Side-chain swaps in a nanobody against a Pantoea gp53-like domain-containing protein

The starting design is a nanobody (VHH): QVQLVESGGGLVQPGRSLRLSCAASGYTLSYRAIAWYRQAPGKQRELVASIFIGGITDYADSVKGRFTISRDNGKNTVYLQMNSLKPEDTAVYYCNVANRDYWGQGTQVTVSS

Its target is a gp53-like domain-containing protein from Pantoea, possibly a single domain of it: NLGLGEAAIRNGITALDSDDGWMSVPVSIGGKVRNIIIQWGTWRSGTTADNYKCNITFPIPFPVKCACVTTSTGVSTPDYEFSSAYRSLRQQVSIGSPGRTGADAHFFIESGDVGHSRCFSWLAIGF

In silico complex, binder last:
């Protein structure tokens, strides 16, 4: 706590400390208190690899808007290791315009290897 | 593994109500956003209602005011109360845990005379 004023502290940094979670921090911007919210989580496919469209759903809605979402891709294996089967594959997640409650995401695989679970981690910032 | 089982569908006349249930096993729903989707024949699956952590809800415009999503953490179950049903609500209804692409068989809702 950086001494942001007792009103900011008392009006509440709030959080859910969970795998898909969030943190809300009141800040002063232009003389007004506004909550900056950071949210995080993991998206996982089932056993099919042919579903290249997915949705990120935020743990809580942003009150005003989501400023940005970023992702880090992975392959869902027991250890989440980048296996030899995936070293030659390029996997990307593209994010559509995020809304208050989530974002459309497009999971792309350069060369298909169906039957494997897919996953990515995501981080969203907004207010 | 998350396993979700939908129930409570049926054939009803327009204007009537149904309550759908989504029971989970192998997973605790209290720390996840949960949503109901529906899919009519020949159409893409569409989001109907969401319940977020802390109980905030959101609805598609087509069902706002008629449908209510709720959660009972003690029973690890999410509900969709569907009032004033219309023929266009006819679809298979699915529940889904946010950020997981697991889909069961769903429950059929048919609204017709």
């Amino acid at each position: 706590n950086l001494g942001l004023g007792e009103a900011a502290i008392r009006n509440g940094i709030t959080a859910l400390d969970s795998d898909d979670g969030w943190m809300s921090v009141p800040v002063s911007i232009g003389g007004k208190v506004r909550n900056i919210i950071i949210q995080w989580g993991t998206w996982r496919s089932g056993t099919t690899a042919d579903n290249y469209k997915c949705n990120i759903t935020f743990p809580i809605p942003f009150p005003v808007k989501c400023a940005c979402v970023t992702t880090s891709t992975g392959v869902s294996t027991p250890d989440y290791e980048f296996s030899s089967a995936y070293r030659s594959l390029r996997q990307q997640v593209s994010i559509g315009s995020p809304g208050r409650t989530g974002a459309d995401a497009h999971f792309f695989i350069e060369s298909g290897d169906v039957g494997h679970s897919r996953c990515f981690s995501w981080l969203a910032i907004g207010f | 593994q998350v396993q979700l089982v939908e129930s409570g569908g049926g054939l009803v006349q327009p204007g009537r109500s149904l309550r759908l249930s989504c029971a989970a096993s192998g997973y605790t729903l209290s720390y996840r956003a949960i949503a109901w989707y529906r899919q009519a024949p020949g159409k893409q699956r569409e989001l109907v209602a969401s319940i977020f952590i802390g109980g905030i809800t959101d609805y598609a415009d087509s069902v706002k005011g008629r449908f209510t999503i709720s959660r009972d953490n003690g029973k690890n179950t999410v509900y969709l109360q569907m009032n004033s049903l219309k023929p266009e609500d006819t679809a298979v209804y699915y529940c889904n845990v946010a950020n997981r692409d697991y889909w069961g068989q769903g429950t059929q809702v048919t609204v017709s005379s």

Numbering runs sequentially along each chain, not by an antibody scheme. All structures and effects described here are computed predictions, untested by experiment.

In the nanobody's CDR1 loop, Tyr31 rests on target Leu16 and Arg32 forms a salt bridge with target Asp20. In CDR2, Phe52, Ile53 and Ile56 cover the target's Pro59–Ile60–Pro61 loop. CDR3, from Ala98 to Tyr102, lies along target Thr42 to Gly46 and Thr57. Each trial alters the parent sequence, meaning the best design so far, and is compared with it.

1. What happens with F52L and N99G? Predicted affinity falls sharply, and no reliable binding mode emerges. In the parent, Phe52 covers target Pro59, Ile60, Pro61 and Thr101, while Asn99 lies against target Trp43 and hydrogen-bonds to Asp20 and the backbones of Arg44 and Thr57. Shrinking either side chain could explain the loss, and neither swap is kept.

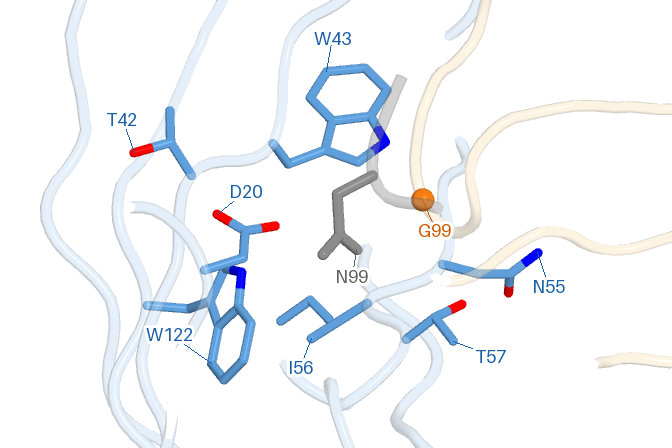
N99G overlaid on the parent's pose, with the old side chain gray, the new residue orange, and target residues including Asp20, Trp43 and Thr57 blue. These views use one predicted model apiece and draw its polar contacts as dashes; the text counts only contacts that most of the models share.

2. How do I53L and A98P fare? They are predicted to improve binding, and both enter the parent sequence. Binder Leu53 keeps the packing and backbone hydrogen bond with target Pro59 but leaves Leu16. Binder Pro98 sits on target Thr57, as alanine does, and binder Arg100 gains a salt bridge to target Asp20. Proline may steady CDR3, though neither swap is tested alone.

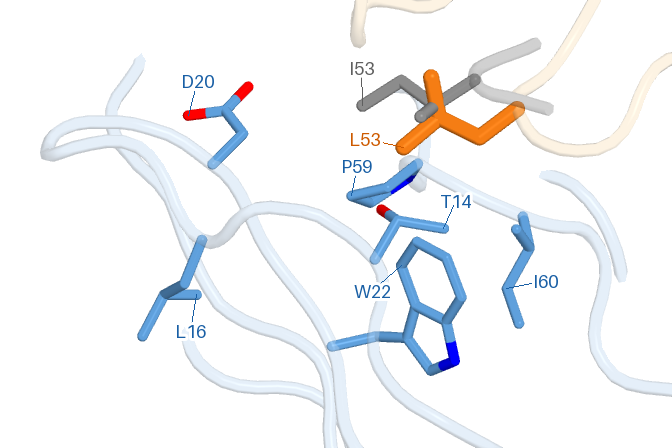
I53L beside target Leu16, Trp22, Pro59 and Ile60.

3. What about A33P with D101Q? Predicted affinity rises, and both are carried forward. In CDR1, Ala33 only grazes target Thr57 and Phe58, whereas proline settles against Thr57 and Pro59. In CDR3, Gln101 stays on target Ser45 and trades aspartate's hydrogen bond to the Gly46 backbone for packing. The proline ring may fill a small gap, but the credit belongs to the pair.

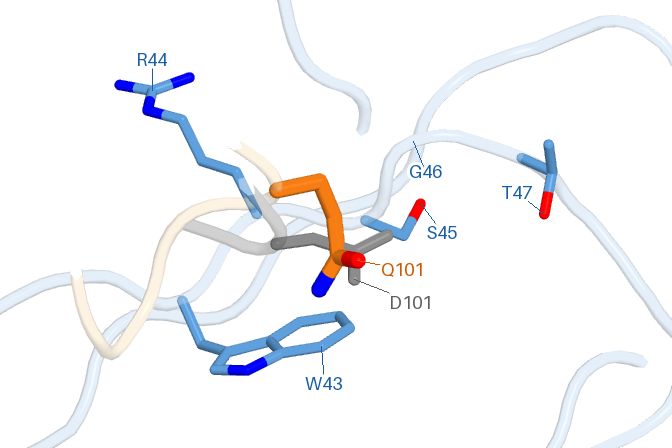
D101Q beside target Trp43 through Thr47.

4. Where do F52V and R100G lead? They are computed to be strongly unfavorable, with no dependable placement, and are dropped. Valine probably cannot span the target loop as binder Phe52 does. Glycine removes the side chain of binder Arg100, which pairs with target Asp20, hydrogen-bonds to Thr42 and lies against Arg44.

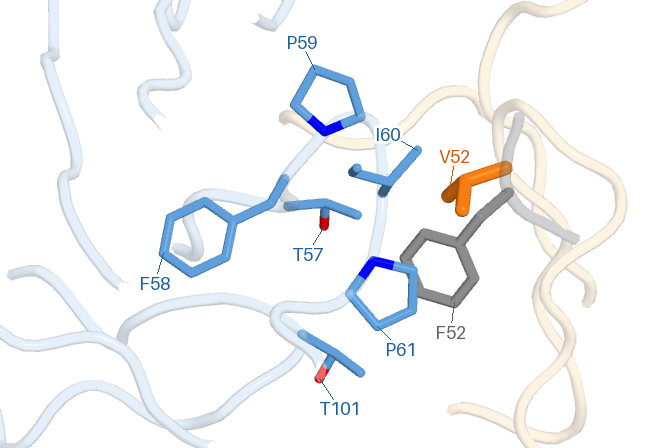
F52V overlaid on the parent's pose, near target Pro59, Ile60, Pro61 and Thr101.

5. What do L53F and I56P do in CDR2? They are predicted to be about neutral, so the parent sequence stands. Binder Phe53 packs against target Trp22 and Ile60 instead of Leu16 and Pro59, leucine's partners in the current parent, and retains the backbone bond to Pro59. Binder Pro56, like isoleucine, meets target Pro61. One set of nonpolar contacts seems to substitute for another.

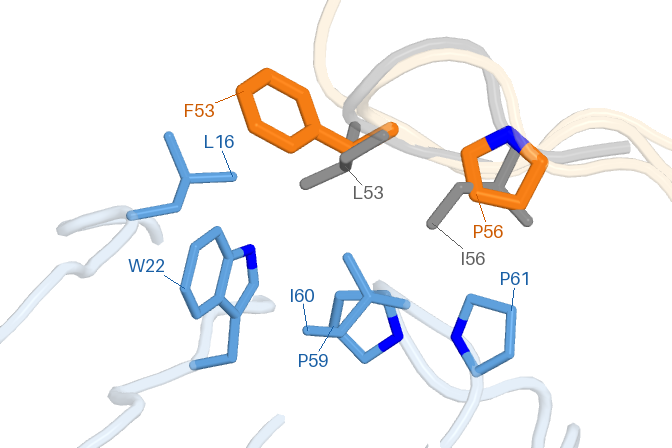
L53F and I56P with target Leu16, Trp22 and Pro59 through Pro61.

6. How does CDR3 respond to P98K and R100G? The calculation strongly disfavors them and finds no convincing complex, so both are discarded. The binder gives up the proline ring on target Thr57 and the arginine reaching target Asp20 and Thr42. Both swaps may also loosen the loop.

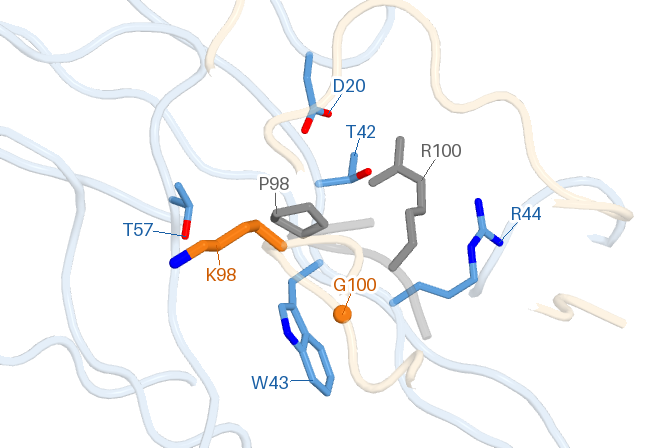
P98K and R100G with target Asp20, Thr42, Arg44 and Thr57.

7. What if P33T and F52Y each introduce a hydroxyl? Predicted affinity falls steeply, and the parent sequence stays. Binder Thr33 remains on target Thr57 and hydrogen-bonds to the Phe58 and Pro59 backbones, but stops packing on Pro59. Binder Tyr52 keeps target Ile60, Pro61 and Thr101 while losing Thr57 and Pro59. The new hydrogen bonds apparently cannot repay the lost nonpolar fit.

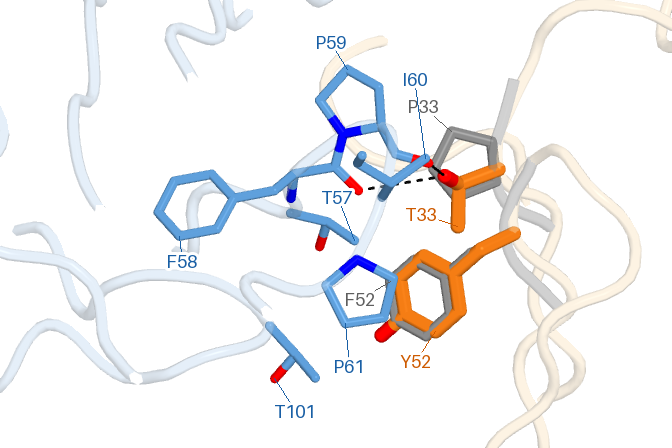
P33T and F52Y with target Thr57 through Pro61 and Thr101.

8. What follows from R32Q and N99L? They are predicted to impair binding severely, leave the pose uncertain, and are not kept. Binder Arg32 only brushes target Asp20 in this parent, so suspicion falls on binder position 99. Leucine is close to asparagine in size, but its side chain cannot form hydrogen bonds.

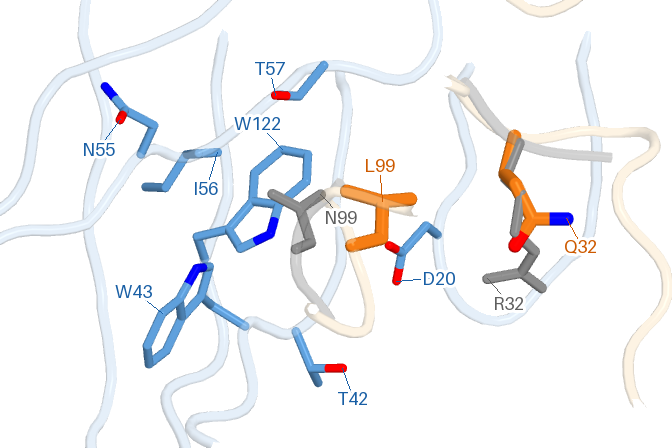
R32Q and N99L overlaid on the parent's pose, near target Asp20, Trp43 and Thr57.

9. And D58L together with R100S? This pair is predicted to be highly deleterious and is set aside. CDR2 position 58 stays peripheral, with aspartate skimming target Thr101 and leucine skimming Pro61 as well. Binder Ser100 hardly reaches target Trp43 and Arg44 and loses arginine's bonds to Asp20 and Thr42, which is the likelier cause.

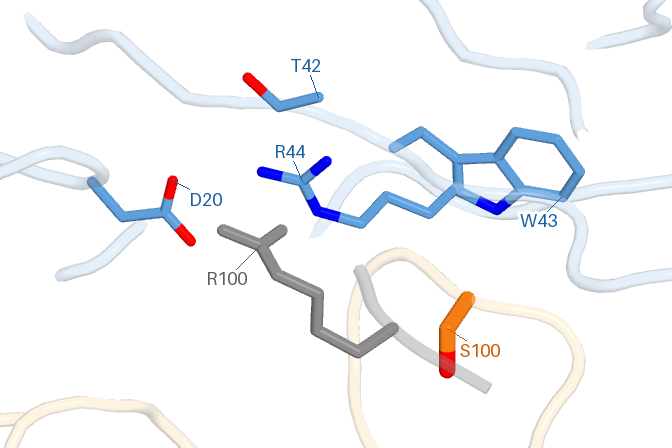
R100S with target Asp20 and Thr42 through Arg44.

10. What comes of pairing P33F with R100G? Predicted affinity drops a long way, no trustworthy pose appears, and the parent remains. Phenylalanine may be too bulky where binder Pro33 meets target Thr57 and Pro59, but losing the arginine's salt bridge and hydrogen bonds could be enough by itself.

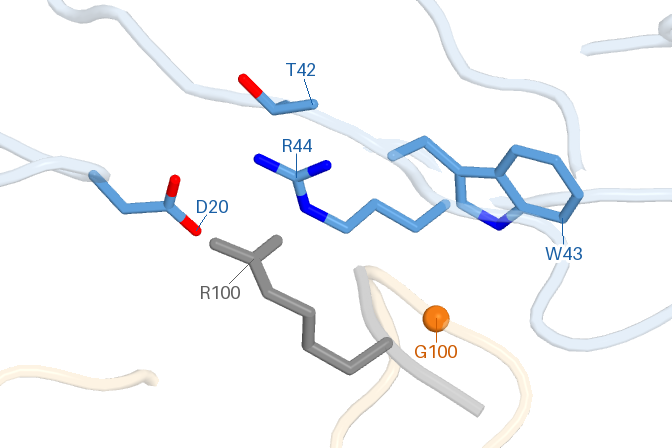
R100G with target Asp20, Thr42, Trp43 and Arg44.

11. What if P33F comes with L53V instead? This too is computed to be very unfavorable, lacks a settled pose, and is dropped. Binder Arg100 is intact here, which strengthens the suspicion of crowding at position 33. Still, the shorter valine might lose leucine's contacts with target Leu16 and Pro59.

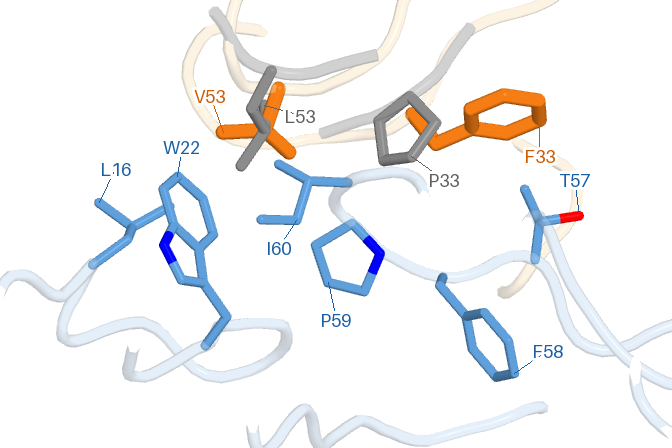
P33F and L53V with target Leu16, Trp22, Thr57 and Pro59.

12. How do Y31S and N99R turn out? They are heavily disfavored by the calculation, which cannot place the binder reliably, and neither is retained. Binder Tyr31 is now only marginally in touch with target Leu16 and Asp20. Binder Asn99 sits against target Trp43 and Thr57, where a long, charged arginine plausibly does not fit.

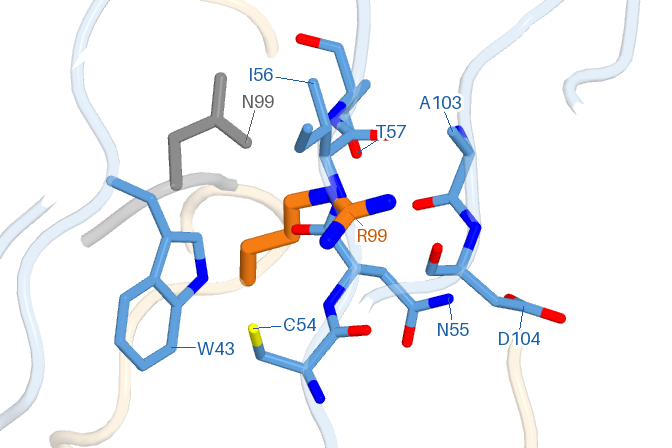
N99R overlaid on the parent's pose, near target Trp43, Asn55 and Thr57.

13. What about the neighboring swaps N99T and R100V? They are predicted to impair binding greatly, with no clear binding mode, so the parent sequence holds. Threonine is polar, yet may not reproduce asparagine's bonds to target Asp20 and Thr57. Valine has no charge to offer that aspartate.

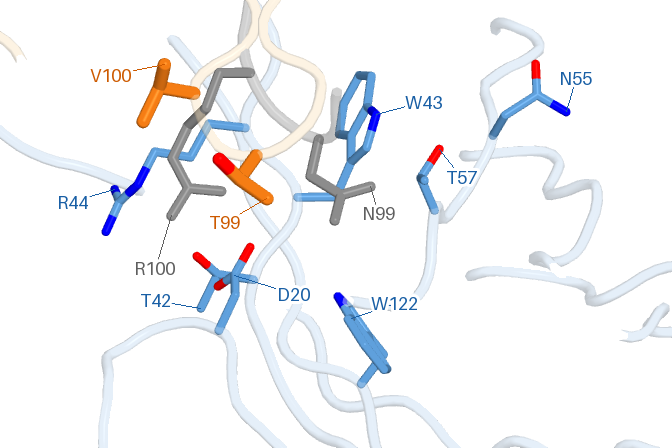
N99T and R100V overlaid on the parent's pose, near target Asp20, Thr42, Trp43 and Thr57.

14. What is the effect of Y31G and F52M? Predicted affinity falls sharply, the pose is unresolved, and both are discarded. Methionine is nonpolar but flexible, and may poorly replace the flat ring of binder Phe52 over target Pro59 to Pro61. Removing binder Tyr31 sacrifices little contact, though glycine could loosen CDR1.

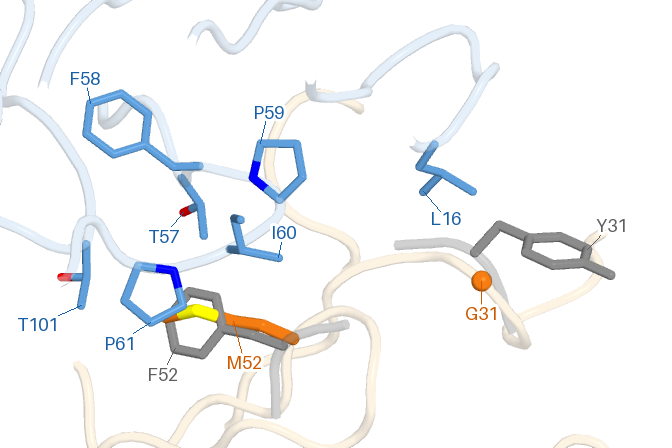
Y31G and F52M with target Leu16, Pro59 through Pro61 and Thr101.

15. Where do Y31F and I56L leave us? Predicted affinity is essentially unchanged, and the parent sequence stays. Binder Phe31 rests on target Leu16, which tyrosine only grazes, and binder Leu56 takes over isoleucine's contact with target Pro61. These conservative swaps seem to be tolerated without adding anything.

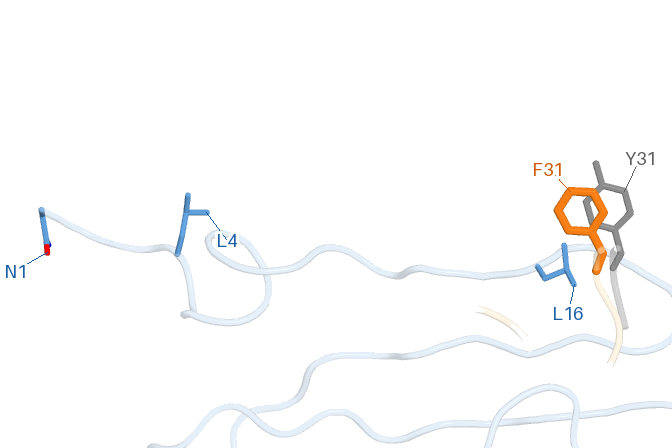
Y31F with target Asn1, Leu4 and Leu16.

16. What happens with L53P and N99Y? They are predicted to be severely deleterious, yield no credible complex, and are left behind. Proline has no backbone NH, which may break the hydrogen bond from binder position 53 to target Pro59. Tyrosine may overfill asparagine's place beside target Trp43 and Thr57.

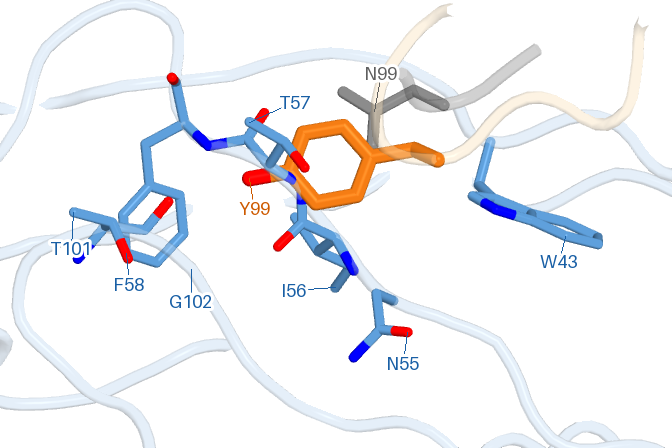
N99Y overlaid on the parent's pose, near target Trp43, Asn55 and Thr57.

17. How do Y31D and G54L fare? They are predicted to be beneficial, and both are kept. Binder Asp31, like tyrosine, scarcely meets target Leu16 and Asp20. In CDR2, Gly54 has no consistent contact, whereas leucine reaches target Trp22 and Ile60. That added nonpolar packing is the likely explanation, although the swaps are not separated.

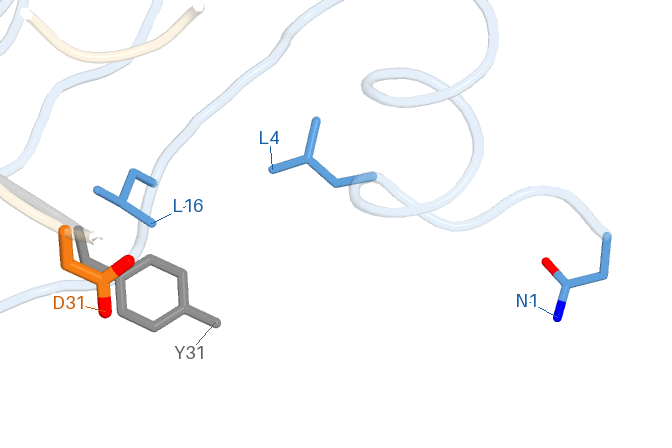
Y31D with target Asn1, Leu4 and Leu16.

The best design overall carries Y31D, A33P, I53L, G54L, A98P and D101Q. It is predicted to bind far better than the starting design, with moderate confidence in the modelled interface.

Its sequence is: QVQLVESGGGLVQPGRSLRLSCAASGYTLSDRPIAWYRQAPGKQRELVASIFLLGITDYADSVKGRFTISRDNGKNTVYLQMNSLKPEDTAVYYCNVPNRQYWGQGTQVTVSS

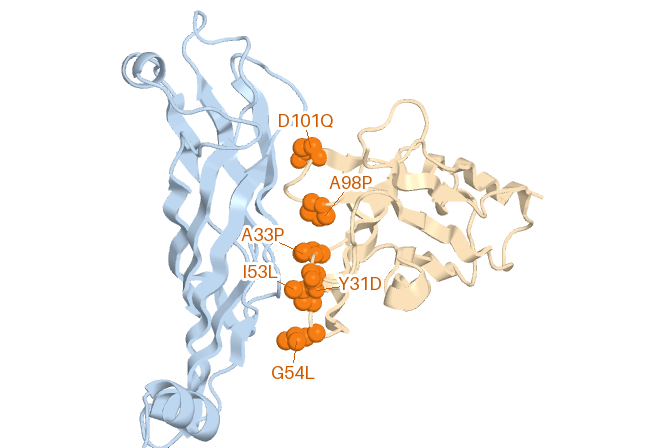
The whole final complex, with the target pale blue, the binder pale orange, and side chains that differ from the start as orange spheres.

So what does this target want? Around its Pro59–Pro61 loop and Trp22, the predictions favor nonpolar binder side chains: phenylalanine at 52, leucine at 54, and leucine or phenylalanine at 53 with the backbone hydrogen bond intact. Against target Thr57 they favor compact prolines at binder positions 33 and 98. Near target Asp20 and the Thr42–Arg44 strand they favor precise polar chemistry, supplied by the binder's Asn99 amide and long, positive Arg100, with glutamine accepted nearby at 101. Binder positions 31 and 56 appear more permissive.

The predictions disfavor every variant that replaces binder Phe52, Asn99 or Arg100, even with a similar residue, or that puts phenylalanine or threonine at 33. Because the swaps all come in pairs, each single-position preference is an inference, but together they favor preserving these anchors and adding nonpolar contact beside them.